The starting design is a 92-residue minibinder that rests two helices against its target and pairs a strand with the target's sheet. The target is a YafQ family toxin from a Vibrio type II toxin-antitoxin system.

Target: MSIPDIVEVGKIISKLQRAETLDAKNVDHSLTGNWVGFRDCHIKPDLLLIYRIFDGQLQLARIGSHSDLF

Starting design: DLSEELAFFLILYNIAKGAVNSAPEEDEEYEKMREKFEEVEKEDDEEKKIKLVSEFFELLMKKLTSSPNYFLTIDKDGNAKLVKFDEEEEEQ

Folding the sequences together gives this model.
Amino acid sequence: MSIPDIVEVGKIISKLQRAETLDAKNVDHSLTGNWVGFRDCHIKPDLLLIYRIFDGQLQLARIGSHSDLF
Amino acid sequence: DLSEELAFFLILYNIAKGAVNSAPEEDEEYEKMREKFEEVEKEDDEEKKIKLVSEFFELLMKKLTSSPNYFLTIDKDGNAKLVKFDEEEEEQ
Repeated sequence: MSIPDIVEVGKIISKLQRAETLDAKNVDHSLTGNWVGFRDCHIKPDLLLIYRIFDGQLQLARIGSHSDLF
Repeated sequence: DLSEELAFFLILYNIAKGAVNSAPEEDEEYEKMREKFEEVEKEDDEEKKIKLVSEFFELLMKKLTSSPNYFLTIDKDGNAKLVKFDEEEEEQ
């Protein structure tokens, strides 16, 4: 991951901790199947963050490309 | 002006600190990451420190993805720790 990618991860974490809506470019959406209860957002077009907010905590599960994670 | 980016890297720095403090001591990769975090703490140059935090966070994310037994949990205060991703949270 490049420095701009890491900076975007930090922005996303900051917003999620403050319960702020992510920007449209992040394509934030809920997942189903094996990841039911989790959400997917895009750090960039083919770099995804799988996360959830559970019991008042932000849980970061995975970061990677579509093929790495699915 | 780096003030916004600096607040950003403080979030990542606190996450890195929490991950290091909660990591299993017997894992060689986590031990290397702890050594890397010590470099971050010793660095006084702001731009170099930002780079070191970014490198550490990339190492952490790669470890989480390649070793799917853990996830990173962050509380409302921004304190992070590694938690084993076993079926324990699924309730039996």

The binder's first helix lays F8, F9, L12 and I15 along the target helix spanning I6 to I13. Its third helix sets F57, E58, M61 and T65 against target M1, I6, V9 and I63. In its first strand, L72 and I74 form backbone hydrogen bonds with target L60 and L58.

All structures and effects on binding here are computed predictions, not measurements. Each variant adds swaps to the template, meaning the best design so far.

## Variant 1

Suppose someone swaps E58Q and L64A into the binder's third helix. Is that an upgrade?

Result: No, a predicted downgrade. Q58 keeps the hydrogen bond to target M1, but A64 gives up leucine's light contact with target L60 and R62. Binder T65 and P68 also lose hydrogen bonds to the target, so alanine may leave this region less well supported.

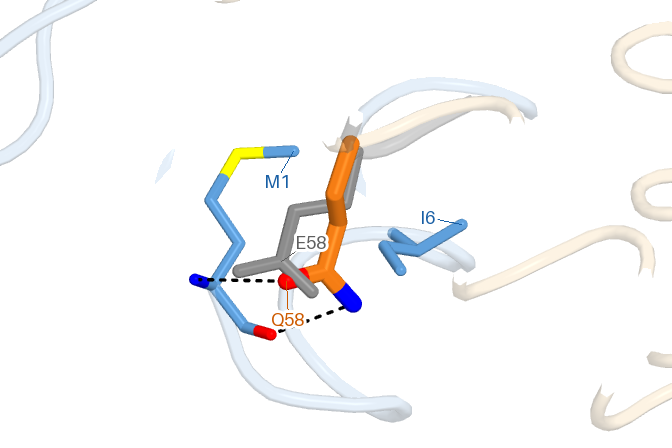
E58Q beside target M1 and I6, with the old side chain gray, the new one orange and target residues blue. Dashes in these pictures mark polar contacts in a single prediction; the text follows the consensus of the predictions, so the two can differ.

## Variant 2

How does a variant with I11R in the first helix and L64V in the third compare with the template?

Result: It comes out ahead in predicted affinity and becomes the template. R11 loses isoleucine's packing against target S14, while V64 grazes target L60 and A61. Binder F9, T65 and F71 gain packing, but other contacts disappear, leaving no clear explanation.

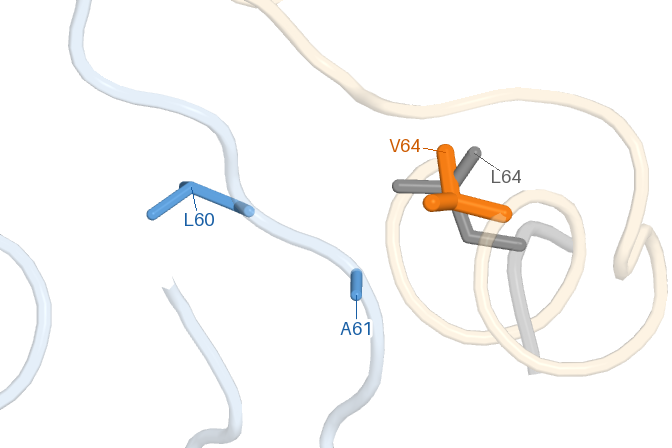
L64V beside target L60 and A61.

## Variant 3

Would E58K, together with I74A in the first strand, disrupt binding?

Result: Yes, severely in the prediction, which cannot place the binder reliably. In the template, E58 hydrogen-bonds to target M1, and I74 nestles against target I13, Q17 and L58. Alanine probably leaves that space unfilled, though there are no trustworthy new contacts to check.

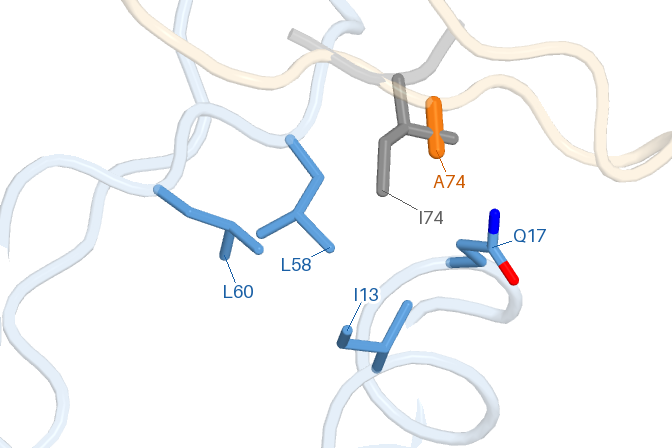
I74A with target I13, Q17, L58 and L60.

## Variant 4

Would S54A in the third helix and E89N in the tail hurt the binder's grip?

Result: No, binding is expected to hold steady. Serine and alanine both skim target I3 and I6, and neither tail residue makes lasting contact. The template stays unchanged.

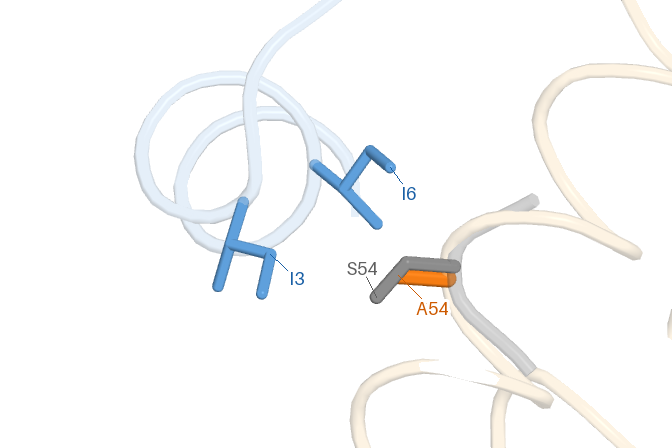
S54A near target I3 and I6.

## Variant 5

Does the binder lose or gain affinity with I74V and the loop swap F85E?

Result: It loses predicted affinity. V74 keeps its backbone bond to target L58, but the shorter side chain no longer packs against target Q17 or L58. E85 forms a salt bridge with target R52, where F85 has no stable contact, yet this apparently fails to compensate.

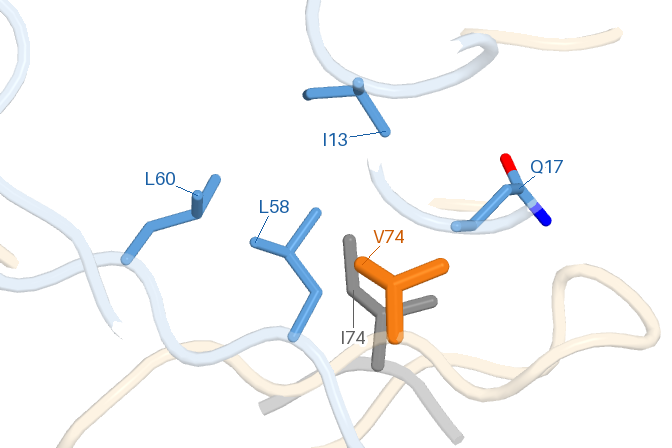
I74V among target I13, Q17, L58 and L60.

## Variant 6

Suppose T73S goes into the first strand, along with E89N. Is that an upgrade?

Result: Yes, a predicted upgrade, and both swaps join the template. Threonine lies against target Q57 and Q59, whereas serine hydrogen-bonds to Q57. N89 still has no lasting contact, so the polar pairing is the likelier cause, although it is not tested alone.

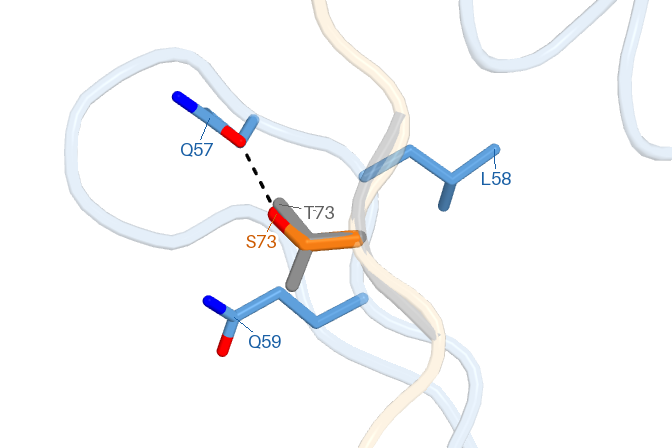
T73S opposite target Q57, L58 and Q59.

## Variant 7

How does F8I in the first helix, paired with I74V, compare with the template?

Result: Its modelled affinity falls short. I8 keeps phenylalanine's contacts with target V7 and G10 and adds K11. V74 retains its backbone bond but stops packing against target I13 and L58, again suggesting that valine is too short here.

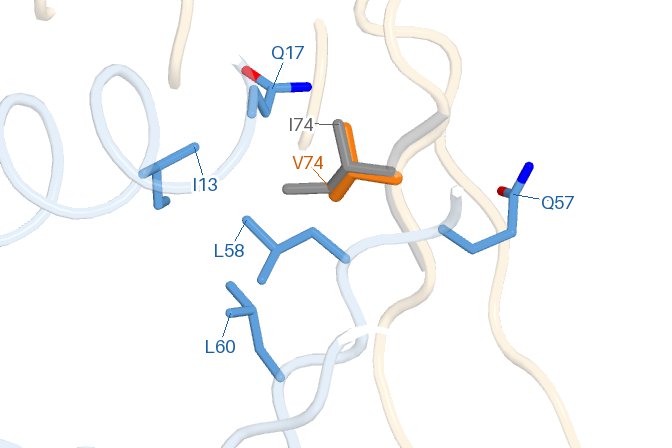
I74V with target I13, Q17, Q57, L58 and L60.

## Variant 8

Would F8M and the strand swap L72Y disrupt binding?

Result: Yes, predicted binding drops sharply. M8 still covers target V7 and G10 and also reaches K11. Y72 keeps the backbone bond to target L60 but loses leucine's packing there. Binder F57, E58 and T65 lose packing too, so the bulky ring may disturb how the third helix sits.

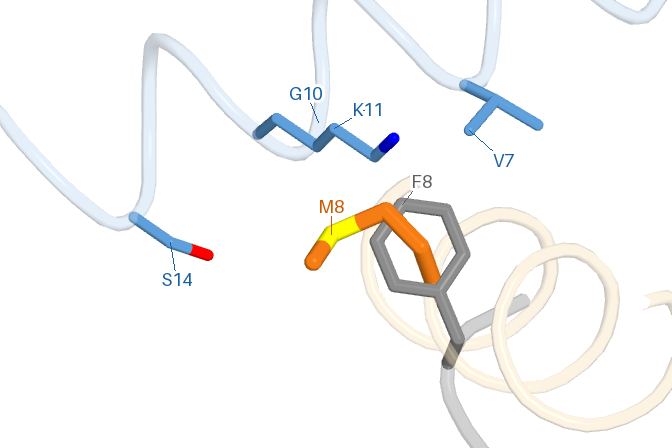
F8M beside target V7, G10, K11 and S14.

## Variant 9

Would T65K in the third helix and K84S in the second strand hurt the grip?

Result: Yes, it is predicted to weaken greatly. Threonine lies against target R62 and hydrogen-bonds to the backbone of target I63. Lysine trades both for a salt bridge with target D68. Binder position 84 has no regular partner either way, suggesting that the salt bridge is a poor substitute for threonine's close fit.

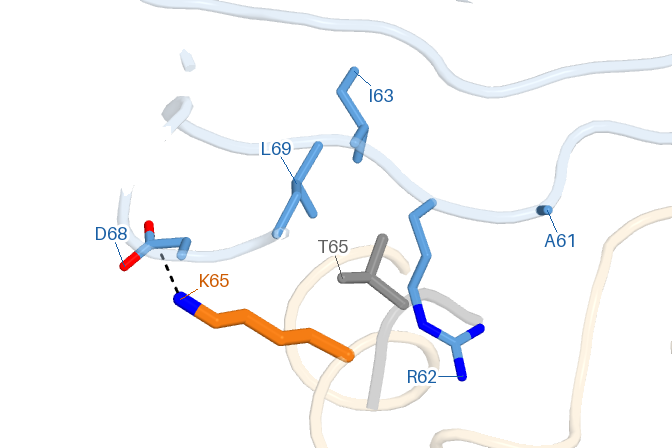
T65K among target A61, R62, I63, D68 and L69.

## Variant 10

Is affinity lost or gained with F9I in the first helix and D75N in the first strand?

Result: Computed affinity is lost. F9 spans target I3 and V7, while I9 meets I6 and V7, and binder F8 slips off target V7. N75 keeps the backbone hydrogen bond to target Q17 and adds one to Q57. The aromatic ring's reach may matter more than that extra bond.

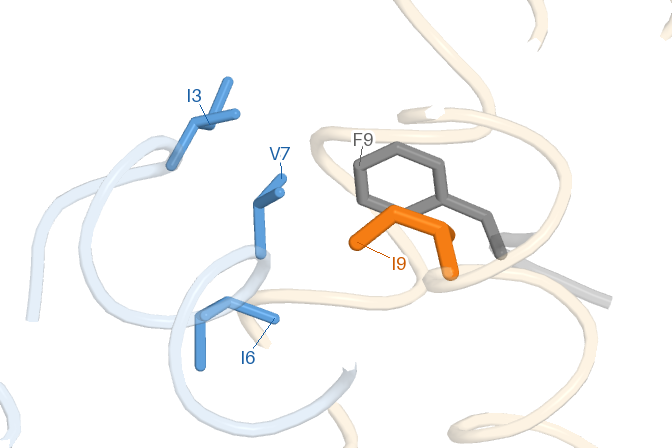
F9I against target I3, I6 and V7.

## Variant 11

Suppose the swaps are E58I and I74L. Does binding get an upgrade?

Result: No, the prediction is a downgrade. I58 touches target M1 and I6, but its nonpolar side chain cannot keep glutamate's hydrogen bond. L74 preserves the strand pairing while its packing shifts from target I13 and L58 to L60. Leucine and isoleucine are the same size, so shape may matter here.

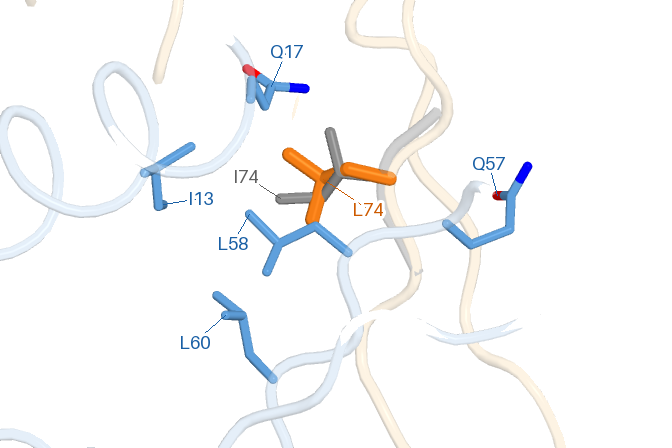
I74L with target I13, Q17, Q57, L58 and L60.

## Variant 12

How does F8E, with the loop swap K76N, measure up to the template?

Result: It trails in predicted affinity. Phenylalanine's packing against target V7 and G10 gives way to glancing contacts, while binder position 76 stays peripheral. Glycine leaves a shallow patch on the target helix, which a ring probably covers better than a carboxylate.

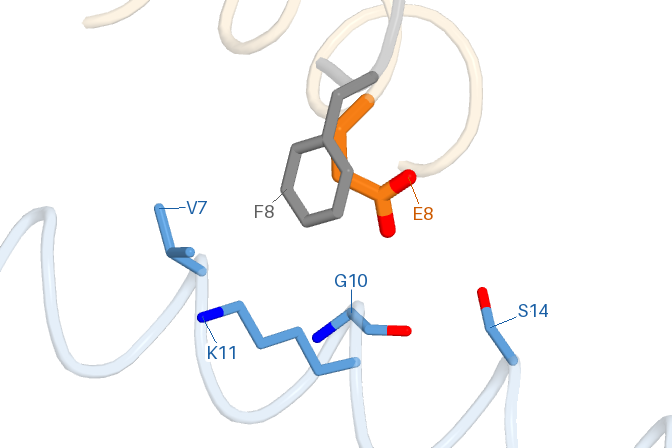
F8E near target V7, G10, K11 and S14.

## Variant 13

Would R11K in the first helix and F57M in the third disrupt binding?

Result: Yes, modelled binding suffers badly. K11 turns a faint contact with target S14 into a hydrogen bond, and M57 meets target I6 instead of V9. Binder E58, T65 and I74 each lose a contact, hinting that the rigid ring helps seat the wider interface.

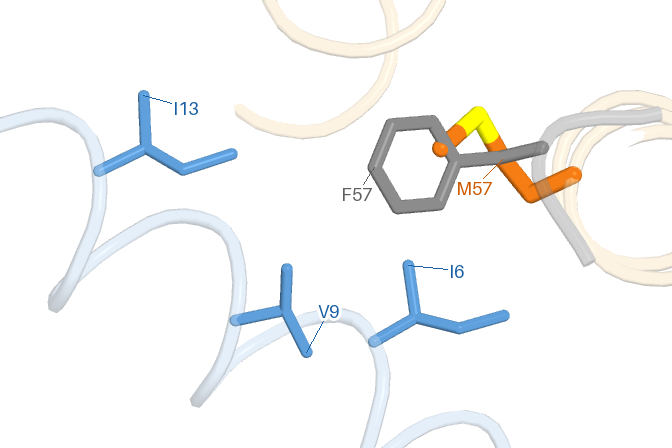
F57M beside target I6, V9 and I13.

## Variant 14

Would I15V in the first helix, plus K76S, loosen the grip?

Result: Yes, weaker binding is predicted. V15 loses isoleucine's light touch on target I13, and S76 brushes target G56 instead of Q17. Binder L12 also comes away from target G10. These small shifts do not single out either swap.

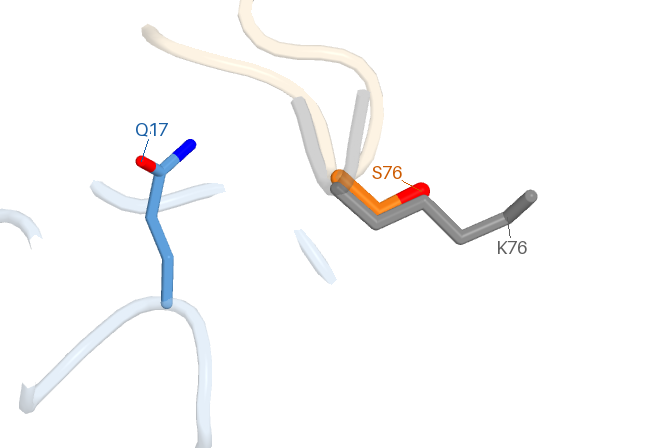
K76S near target Q17.

## Variant 15

Do F9L and L12R, both in the first helix, lower or raise affinity?

Result: Predicted affinity falls steeply, and no dependable bound structure emerges. In the template, F9 covers target I3 and V7, and L12 sits over target G10. A long, charged arginine is plausibly hard to bury there, though losing the ring may contribute.

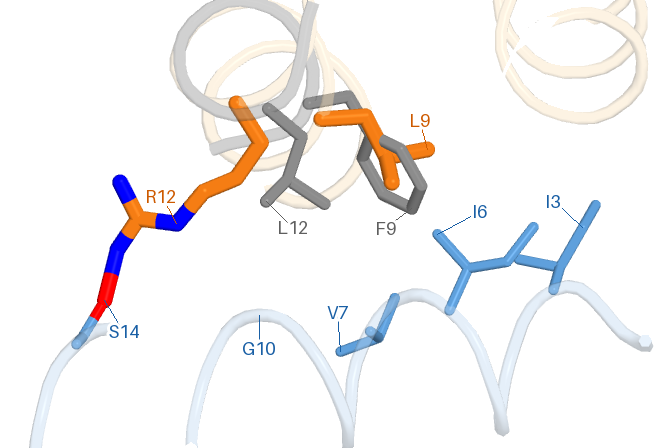
L12R and F9L with target I3, I6, V7, G10 and S14.

## Variant 16

Suppose someone swaps in L12S and K76A. Would that be an upgrade?

Result: No, a large computed downgrade. S12 loses leucine's contact with target G10, and binder F9 lets go of target I3 and V7. A76 merely exchanges one marginal contact for another, so the missing hydrophobic bulk at binder position 12 is the likelier cause.

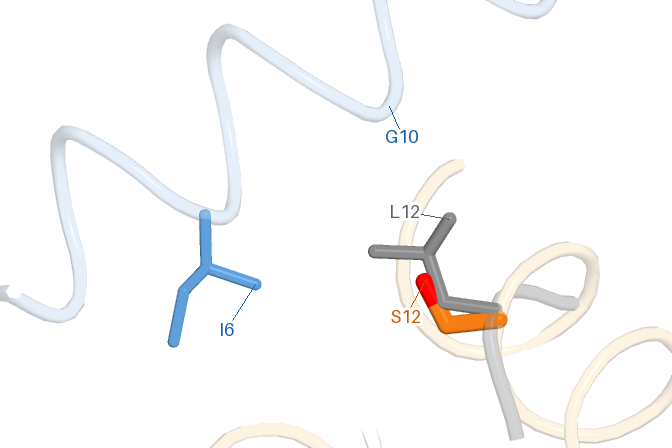
L12S beside target I6 and G10.

## Variant 17

How does a variant with Y70E and L72W in the first strand compare with the template?

Result: It falls short in predicted binding. E70 grazes target A61 instead of R62, and W72 keeps both the backbone bond and the packing with target L60. However, binder L12, F57 and E58 lose contacts, perhaps because the large indole displaces the helices.

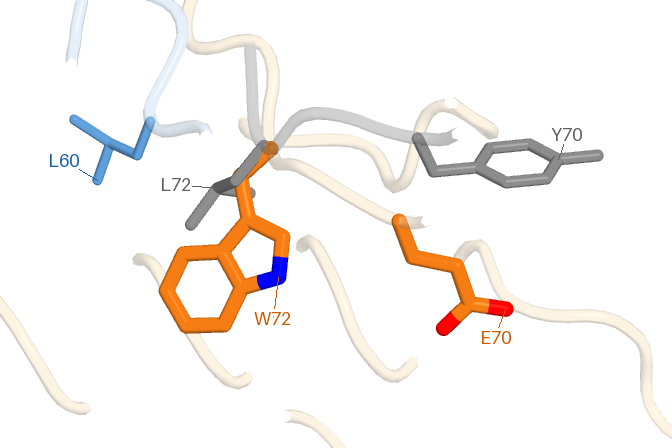
L72W and Y70E with target L60.

## Variant 18

Would E58K and S73N disrupt binding?

Result: No, modelled binding looks undisturbed, and the template is retained. K58 still lies against target M1 but loses the hydrogen bond. N73 keeps serine's bond to target Q57 and adds one to Q59. The effects may cancel, but this tolerance of lysine points toward I74A as the main problem in variant 3.

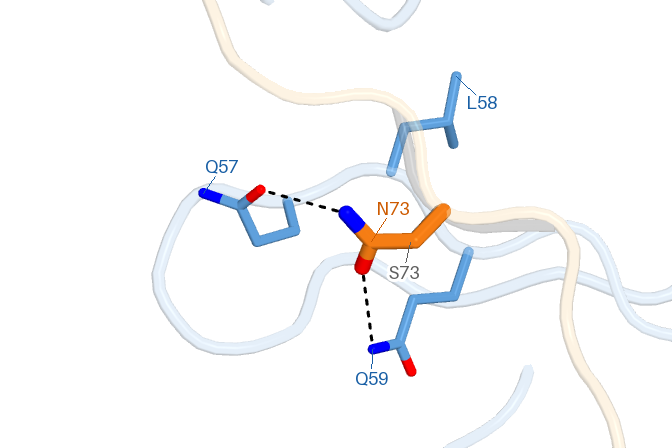
S73N opposite target Q57, L58 and Q59.

## Variant 19

Would L72V in the first strand and V83Q in the second hurt the grip?

Result: No, it is predicted to improve, and both swaps are kept. V72 gives up packing against target L60 but holds the backbone bond, while Q83 brushes target Q57 instead of Q59. Binder F9 and S54 now reach target I6, and binder Y70 gains a backbone hydrogen bond to target R62. A smaller side chain may let the partners settle together, although binder F71, S73 and I74 each lose a contact.

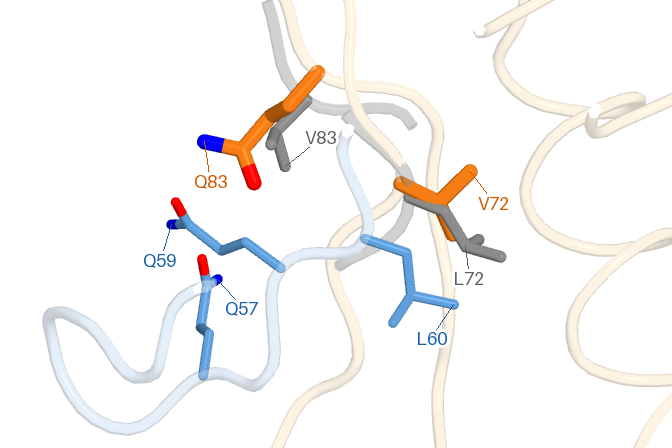
L72V and V83Q with target Q57, Q59 and L60.

## What the predictions favor

The best design overall is variant 19: DLSEELAFFLRLYNIAKGAVNSAPEEDEEYEKMREKFEEVEKEDDEEKKIKLVSEFFELLMKKVTSSPNYFVSIDKDGNAKLQKFDEENEEQ

It carries I11R, L64V, L72V, T73S, V83Q and E89N. Its predicted binding is far better than the starting design's, and its interface is modelled with confidence.

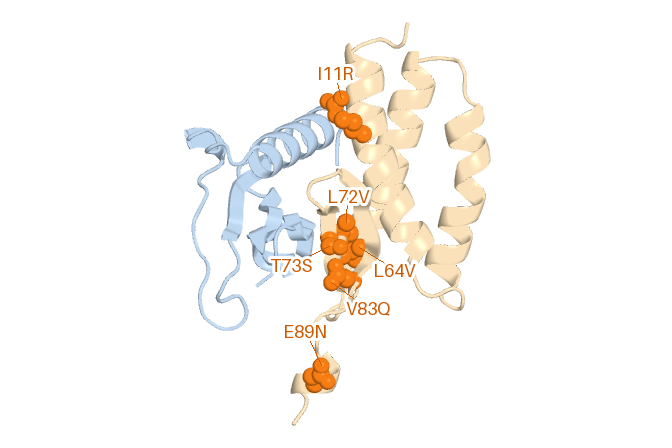
The final complex, with the target pale blue, the binder pale orange and side chains that differ from the start as orange spheres.

Because the swaps come in pairs, preferences at single positions are inferences. Along the target's helix, the predictions favor a broad hydrophobic face on the binder: aromatic rings at F8, F9 and F57, with aliphatic bulk at L12 and I15. Near target R62 and I63, they favor compact binder residues, with V64 beside a T65 that hydrogen-bonds to the target backbone. Binder E58 holds target M1, though its negative charge appears dispensable.

At the target's sheet, the predictions favor backbone pairing from binder positions 72 and 74 to target L60 and L58. These binder positions seem to need different side chains: a small valine at 72 and an isoleucine at 74. Between them, a polar serine or asparagine suits the target's glutamines.

The binder changes to avoid are charged or small polar residues on the hydrophobic helix face, replacing its rings, lysine at 65, large aromatics at 72, and shortening or reshaping I74. In these predictions, a new salt bridge or hydrogen bond does not reliably make up for lost packing.